# Side-chain preferences of a nanobody designed against a DUF4258 protein

The target is a DUF4258 domain-containing protein from Candidatus Curtissbacteria: MKIVFTKHASKKFSDFKDFGIIITQLQVKNVVLKSKYNLSDNGNKISASSFNENHNLRVVYKEEKGDIIIITFYIYKKGRYGEY

The starting binder is a 125-residue nanobody: EVQLVESGGGLVQPGGSLRLSCAASRFNFFIDLLYWVRQAPGKGLEWVSEIERYAGFTKYPDSVKGRFTISRDNAKNTLYLQMNSLRPEDTAVYYCAADDGLLSFLGSTNPYHYRGQGTLVTVSS

Modelled complex:
Amino acid sequence: MKIVFTKHASKKFSDFKDFGIIITQLQVKNVVLKSKYNLSDNGNKISASSFNENHNLRVVYKEEKGDIIIITFYIYKKGRYGEY
Amino acid sequence: EVQLVESGGGLVQPGGSLRLSCAASRFNFFIDLLYWVRQAPGKGLEWVSEIERYAGFTKYPDSVKGRFTISRDNAKNTLYLQMNSLRPEDTAVYYCAADDGLLSFLGSTNPYHYRGQGTLVTVSS
Repeated sequence: MKIVFTKHASKKFSDFKDFGIIITQLQVKNVVLKSKYNLSDNGNKISASSFNENHNLRVVYKEEKGDIIIITFYIYKKGRYGEY
Repeated sequence: EVQLVESGGGLVQPGGSLRLSCAASRFNFFIDLLYWVRQAPGKGLEWVSEIERYAGFTKYPDSVKGRFTISRDNAKNTLYLQMNSLRPEDTAVYYCAADDGLLSFLGSTNPYHYRGQGTLVTVSS
């Protein structure tokens, strides 16, 4: 089993870094490996966990041929949306 | 600058259908989540659909699930909301909206950082 990132997901690390925000591949992988998931309407998996004291990390992924593909991820202030 | 312009609102009878459009432009890298939200008279904002820009998944609250469908036409940079089986309680101003992941991370408390001027949907006999 491998965990791979789409081109879009890979780029987000450097985009955040350009603004001084460090998010690591390990942090994203840990959300997928250690958190419960919900299914979206098109069958993608959505998991979230705490990123830091004030933020959650949400990861969207799918499983293909025994591998996990990270499609995208987001970081949100806790309590902002009320649904996670 | 991000621009969102809604259209397609109007008066429709209960049980009817309506399709809203949103012309969208100039999205930045941090915009992943797109929404239709609505505001009924005297109420706060209520999200009614979500579409993820890259993976394409959709989400709906129970109040509209099965009746509303969000979709996107990338060639026209247009977001759509198909509303079927409309009810009087669906009467609201509907907004196309987007979240900015960088602003959200920096602590913005403004939900739906970008949204248009809205389009009115009235469901009445």

The site spans helices, strands and loops. On the target's helices lie His8, Lys12, Asp15, Phe16 and Phe19; its strands present Ile46, Val60, Tyr74 and Ile75; and a loop carries Arg80 and Tyr81. Initially, the nanobody's CDR1 meets the helical residues and Tyr74, CDR2 lies mainly across the strands, and CDR3 reaches both Arg80 and a hydrophobic patch around Ile75.

Numbering is sequential along each chain and follows no antibody scheme. All structures and outcomes here are computed predictions, and binding has not been measured.

## 1. Asp99→Glu and Phe105→Tyr

Together, Asp99→Glu and Phe105→Tyr make predicted binding stronger than in the starting design. In CDR3, Glu99 keeps the salt bridge to target Arg80 but gives up the contacts with Tyr81. Tyr105, like the phenylalanine, rests against target Ile21, Phe51, His55 and Ile75. Elsewhere, binder Glu52 leaves target Tyr74. Neither mutation can be credited alone, and both pass into the current lead.

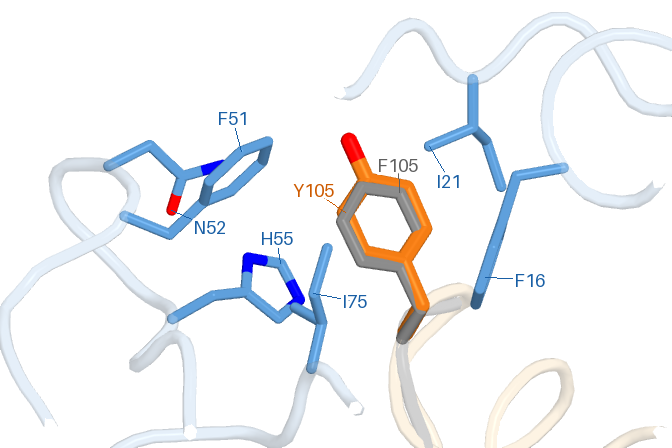
Phe105→Tyr, with the old side chain gray, the new one orange, and target residues including Ile21, Phe51, His55 and Ile75 blue. The close-ups each come from a single predicted structure, whose polar contacts are dashed; some don't hold up in repeat predictions, and the text doesn't count them.

## 2. Glu52→Arg

The modelled interaction between the target and the Glu52→Arg mutant suffers greatly. In the current lead, this CDR2 glutamate lies against target Val60, whereas the mutant cannot be placed reliably. A longer, positive side chain may be crowded here or repelled by nearby target Arg58. Glu52 stays.

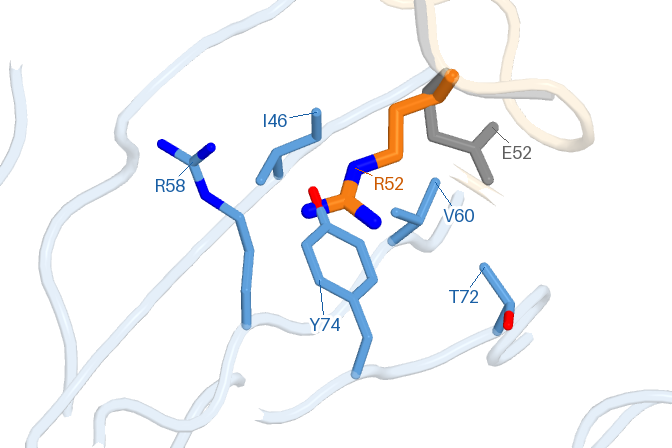
Glu52→Arg, laid onto the earlier design's pose, near target Arg58, Val60 and Tyr74.

## 3. Phe57→Lys and Tyr105→Leu

Applied together, Phe57→Lys and Tyr105→Leu are predicted to be detrimental to binding. Phe57 in CDR2 had covered target Leu39, Asp41 and Ile46, while Tyr105 occupied the patch around Ile75. The mutant's position on the target is uncertain. Lost aromatic packing is a plausible cause, though the two effects cannot be separated, and neither mutation is kept.

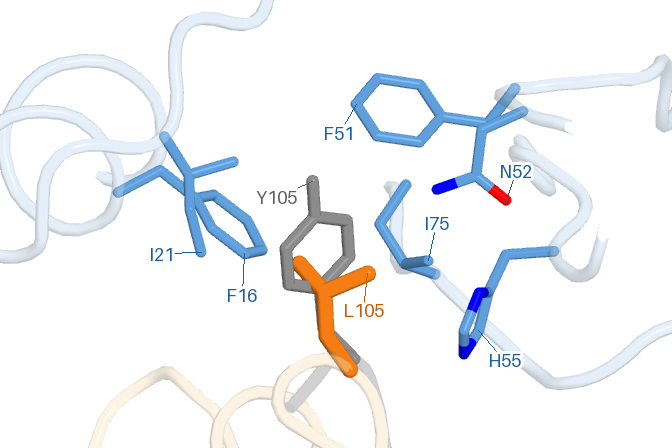
Tyr105→Leu among target Ile21, Phe51, His55 and Ile75.

## 4. Tyr105→Asn

In the model, Tyr105→Asn renders the binder less sticky toward the target. No dependable arrangement of the complex emerges, so the new contacts are unknown. A short polar amide is probably a poor substitute for a ring lying against target Ile21, Phe51 and Ile75, and the current lead retains its tyrosine.

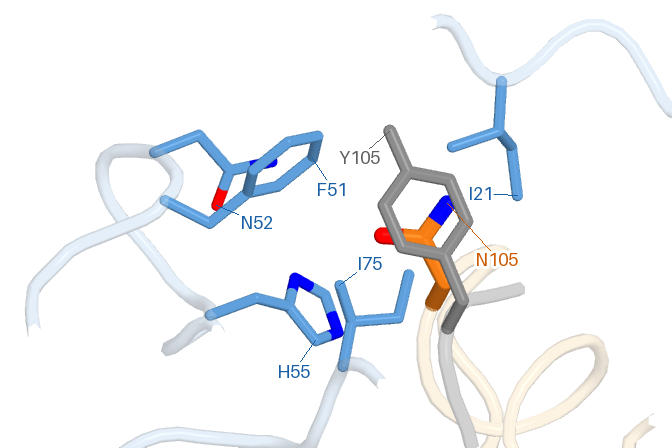
Tyr105→Asn beside target Ile21, Phe51, Asn52, His55 and Ile75.

## 5. Leu33→Ser and Thr109→Tyr

After Leu33→Ser and Thr109→Tyr, predicted binding deteriorates. Leu33 in CDR1 had leaned on target Tyr74, whereas Thr109 in CDR3 made no lasting contact. Serine may leave the Tyr74 ring poorly covered, but the mutant's geometry is unresolved and the bulky Tyr109 could also be responsible. Both mutations are dropped.

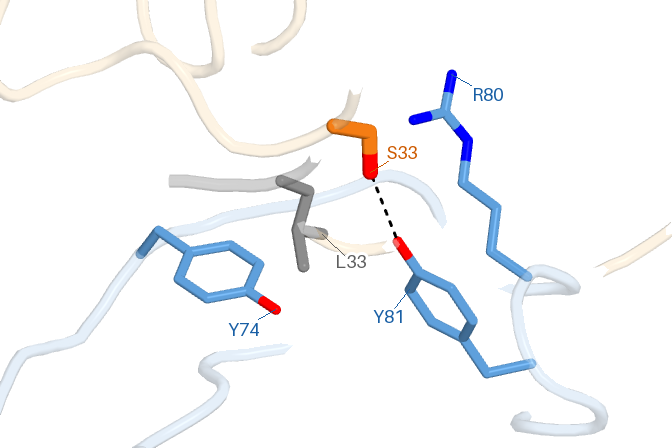
Leu33→Ser with target Tyr74, Arg80 and Tyr81.

## 6. Pro111→Ala

Relative to the current lead, Pro111→Ala makes the computed interaction neither clearly stronger nor weaker. Proline and alanine alike only graze target Arg80 from this CDR3 position. The proline's rigid ring therefore seems unnecessary for shaping the loop, but alanine offers no advantage and is not adopted.

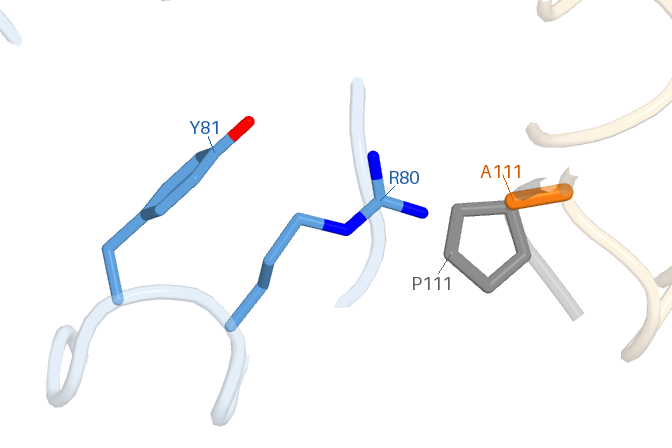
Pro111→Ala near target Arg80 and Tyr81.

## 7. Tyr112→Leu

Tyr112→Leu makes little difference to predicted binding. Neither side chain holds a consistent contact with the target, which probably explains the tolerance at this CDR3 position. The backbone hydrogen bond between binder Tyr105 and target His55 disappears without evident net cost. The current lead is unchanged.

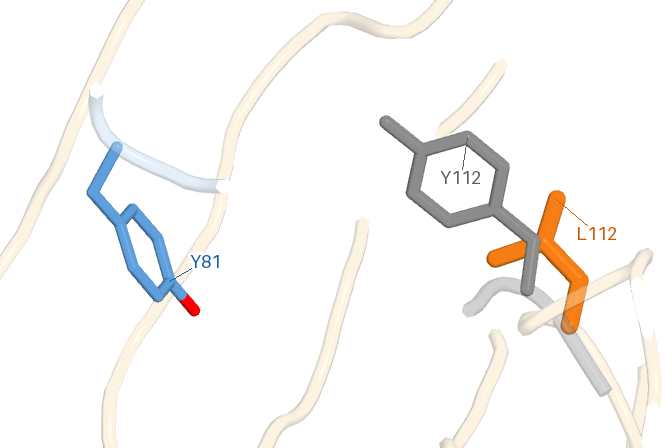
Tyr112→Leu shown with target Tyr81.

## 8. Phe57→Tyr

The modelled interaction between the target and the Phe57→Tyr mutant is essentially unaffected. Both rings sit against target Leu39, Asp41 and Ile46, and the added hydroxyl finds no hydrogen-bond partner on the target. The shared ring appears to be what this strand surface uses. Phe57 remains.

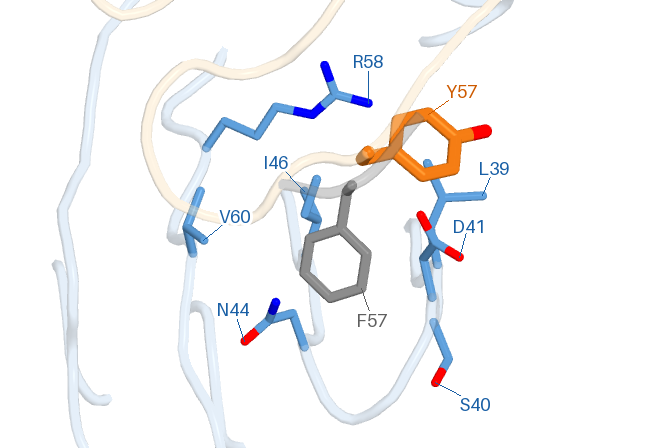
Phe57→Tyr against target Leu39, Asp41, Ile46 and their neighbours.

## 9. Phe30→Ile

Applied to this binder, Phe30→Ile is predicted to be roughly neutral for binding. Phe30 in CDR1 had covered target Asp15, Phe16 and Phe19, none of which isoleucine engages steadily. However, binder Phe29 takes up packing against Phe16 and Phe19, so a neighbouring ring may be masking the loss. The mutation is not carried forward.

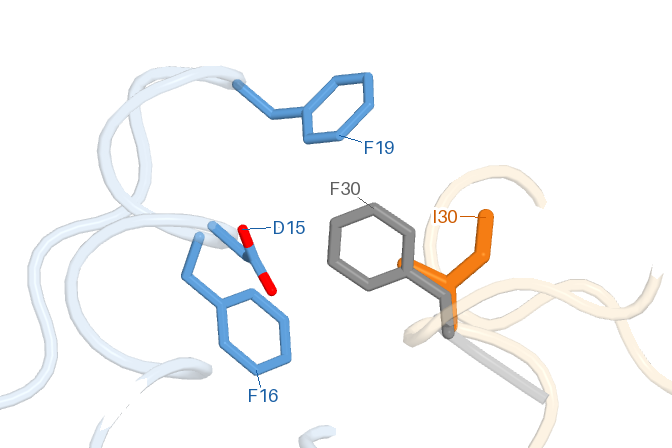
Phe30→Ile facing target Asp15, Phe16 and Phe19.

## 10. Leu33→His and Tyr105→Leu

As modelled, Leu33→His with Tyr105→Leu leaves the binder about as sticky as before. His33 preserves the packing against target Tyr74, and Leu105 still reaches target Ile21, His55 and Ile75, although it loses Phe51 and the backbone hydrogen bond.

Unless His33 is compensating, a nonaromatic hydrophobic residue can serve at position 105. This points tentatively to Phe57→Lys as the liability in mutant 3. The current lead stands.

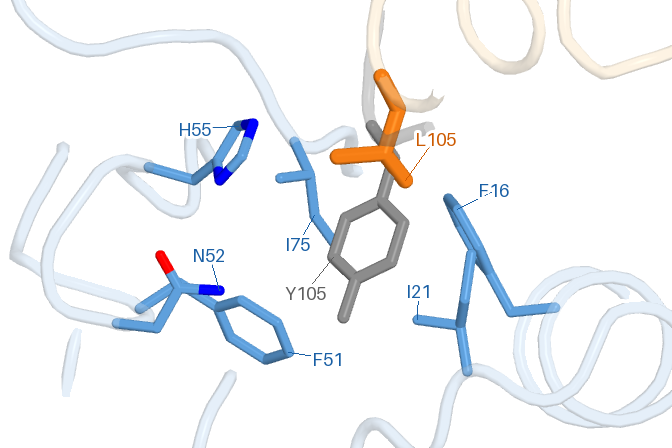
Tyr105→Leu with target Phe16, Ile21, Phe51, His55 and Ile75.

## 11. Pro111→Arg

Compared with the current lead, Pro111→Arg makes the predicted interaction stronger. Where proline only brushed target Arg80, arginine packs against it, despite bringing like charges together. Binder Tyr54 also gains contact with target Ile71, and binder Lys59 no longer sits close to the positive target Arg58.

Arginines can stack through their flat guanidinium groups, so added packing, beyond the reach of alanine, may outweigh the repulsion. Arg111 joins the current lead.

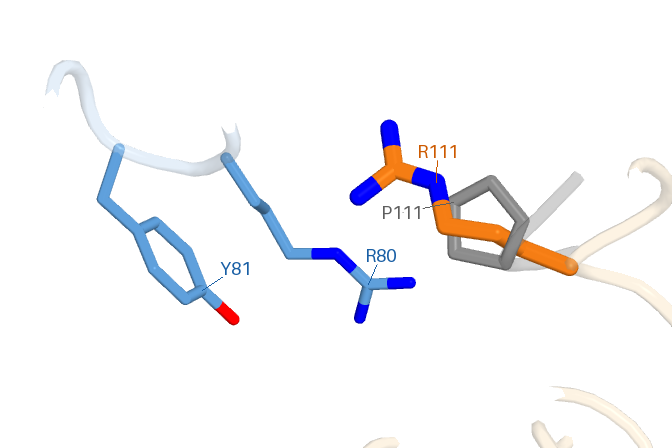
Pro111→Arg beside target Arg80 and Tyr81.

## 12. Lys59→Tyr

Lys59→Tyr leaves computed binding much the same. Both residues lie against target Tyr81 from CDR2, and tyrosine adds a hydrogen bond to target Arg58. Such a bond may do little more than replace bonds to water, which would account for the lack of gain. Lys59 is retained.

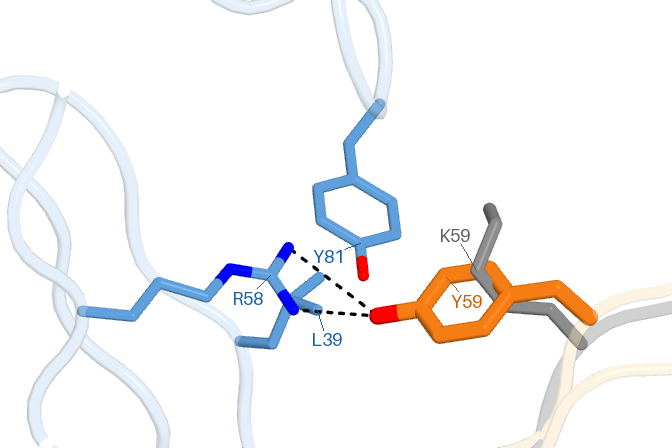
Lys59→Tyr near target Leu39, Arg58 and Tyr81.

## 13. Phe29→Ser

The predicted interaction between the target and the Phe29→Ser mutant benefits. This CDR1 phenylalanine had pressed against target His8, Lys11 and Asp15, whereas serine forms a hydrogen bond to Asp15. A small hydroxyl probably suits this polar, charged stretch of helix better than a large hydrophobic ring. The mutant becomes the current lead.

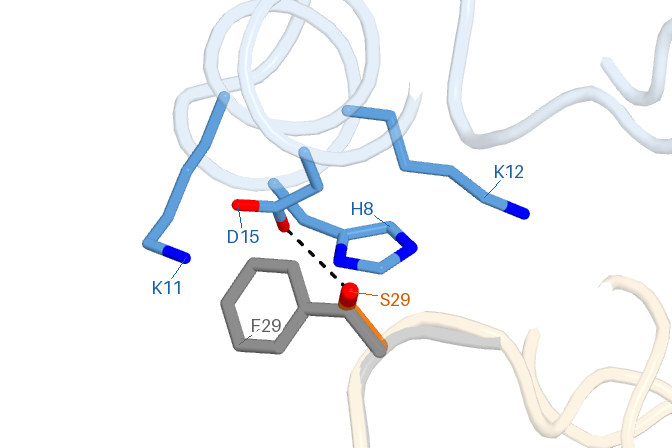
Phe29→Ser alongside target His8, Lys11, Lys12 and Asp15.

## 14. Phe30→Asn and Tyr54→Asn

Following Phe30→Asn and Tyr54→Asn, modelled binding deteriorates sharply. Asn30 merely skims the target helix and loses Phe19. In CDR2, Asn54 keeps contact with target Ile71 but lacks the tyrosine's hydrogen bond to His8 and its packing against His8 and Thr72.

Either loss could dominate. Unlike in mutant 9, there is also no binder Phe29 to stand in for Phe30. Both rings stay in the current lead.

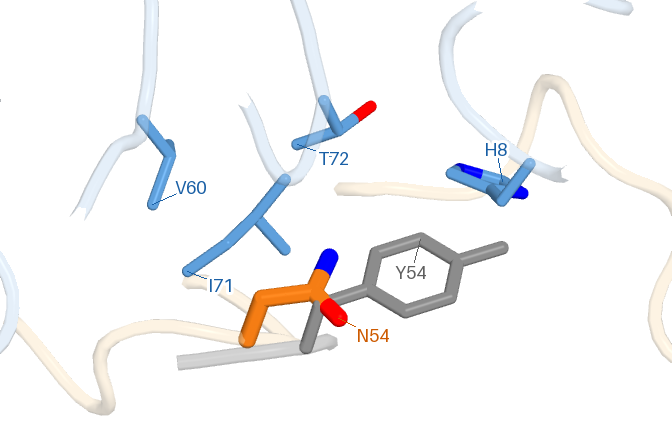
Tyr54→Asn among target His8, Val60, Ile71 and Thr72.

## 15. Gly101→Lys

In this binder, Gly101→Lys is expected to be detrimental to binding. The CDR3 glycine had scarcely met target Ile75. Lysine lies against target Tyr74 and brings its charge near Arg80, while binder Leu33 loses its hold on Tyr74.

New salt bridges form from binder Glu50 to target Arg80 and from binder Glu52 to target Arg58. Crowding, repulsion or the loss of glycine's flexibility may outweigh them, and Gly101 is kept.

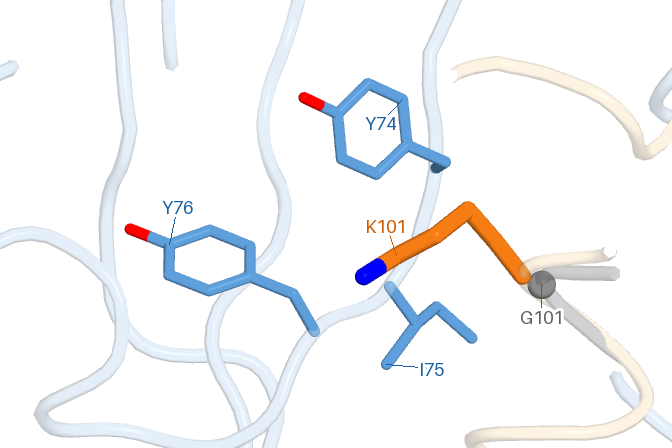
Gly101→Lys next to target Tyr74, Ile75 and Tyr76.

## 16. Asp32→Glu

Asp32→Glu is predicted to render the binder less sticky toward the target. Either CDR1 acid forms a salt bridge with target Lys12, hydrogen-bonds to Thr72 and rests against Tyr74; glutamate even adds packing against Thr72. The contacts do not explain the decline, although fitting a longer chain to the same partners may introduce strain. Asp32 stays.

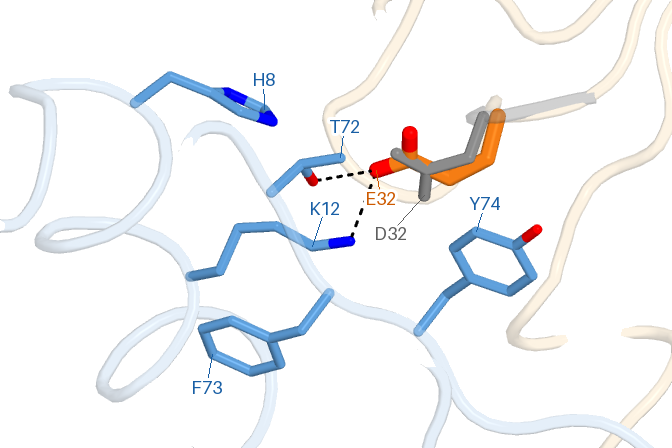
Asp32→Glu with target Lys12, Thr72, Tyr74 and nearby residues.

## 17. Leu102→Trp

Computed binding deteriorates greatly after Leu102→Trp. The CDR3 leucine touches target Phe19, and tryptophan extends this contact to Ile21, but binder Tyr105 loses its packing against target Phe51. The large indole may intrude on the patch that Tyr105 occupies, though that small contact change hardly accounts for so large an effect. Leu102 is retained.

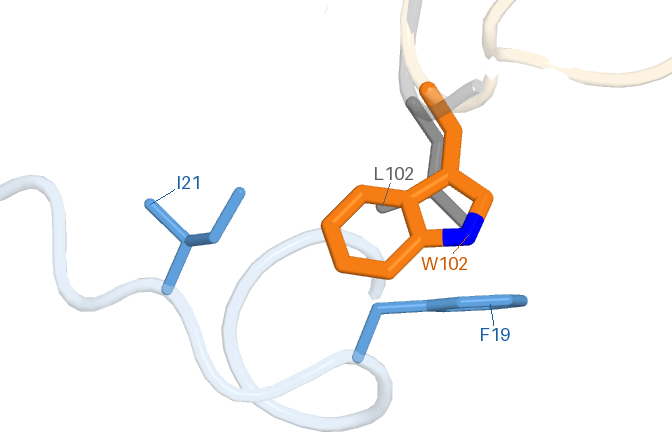
Leu102→Trp against target Phe19 and Ile21.

## 18. Phe30→Trp

Relative to the current lead, Phe30→Trp makes the modelled interaction weaker. Both rings contact target Asp15, Phe16 and Phe19, so the partners alone give no explanation. The larger indole may simply fit this helical surface less well. The mutation is not kept.

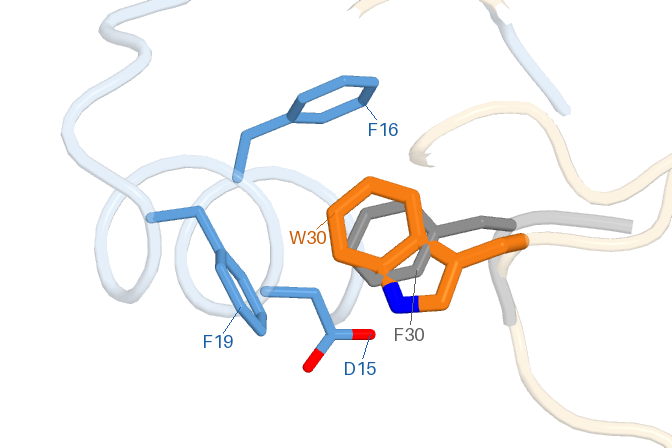
Phe30→Trp beside target Asp15, Phe16 and Phe19.

## The final design and what the target favors

The best design overall is mutant 13, which carries Phe29→Ser, Asp99→Glu, Phe105→Tyr and Pro111→Arg. Its predicted binding is far better than that of the starting design, and its interface is modelled with confidence.

Its sequence is: EVQLVESGGGLVQPGGSLRLSCAASRFNSFIDLLYWVRQAPGKGLEWVSEIERYAGFTKYPDSVKGRFTISRDNAKNTLYLQMNSLRPEDTAVYYCAAEDGLLSYLGSTNRYHYRGQGTLVTVSS

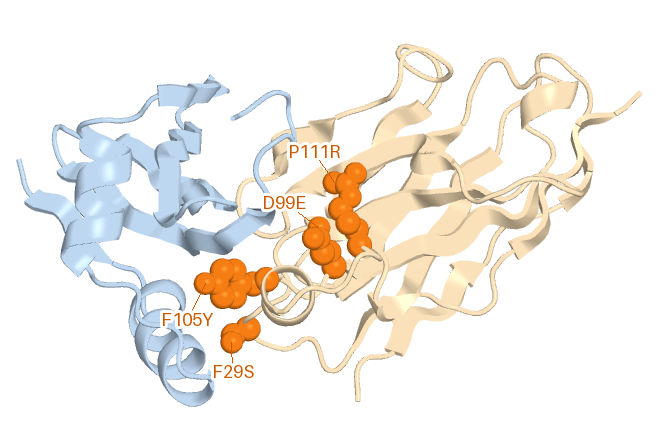
The whole final complex, with the target pale blue, the binder pale orange and the side chains that differ from the start as orange spheres.

Along the target's helical face, the predictions favor matching the local polarity. A small hydrogen-bonding serine at binder position 29 meets target Asp15, while binder Phe30 covers target Phe16 and Phe19, and Leu102 adds to the packing on Phe19. At binder position 32, the shorter acid, aspartate, is preferred for engaging target Lys12 and Thr72.

Across the strands, the favored designs keep an aromatic ring at binder position 57, Tyr54 against target His8 and Ile71, and a residue at 33, leucine or perhaps histidine, that covers target Tyr74. Binder position 105 calls for hydrophobic bulk against target Ile21 and Ile75, supplied by tyrosine and apparently also by leucine. Target Arg80 is met by an acid at binder position 99 and, despite the like charge, an arginine at 111.

The predictions disfavor arginine at binder position 52, lysine at 101, tryptophan at 30 or 102, and asparagine at 105 or at 30 and 54 together. Lysine at 57 and serine at 33 are suspect, though neither is tested alone. Extra contacts are no guarantee of predicted gain on this target, which favors side chains whose size and polarity fit the surface they meet.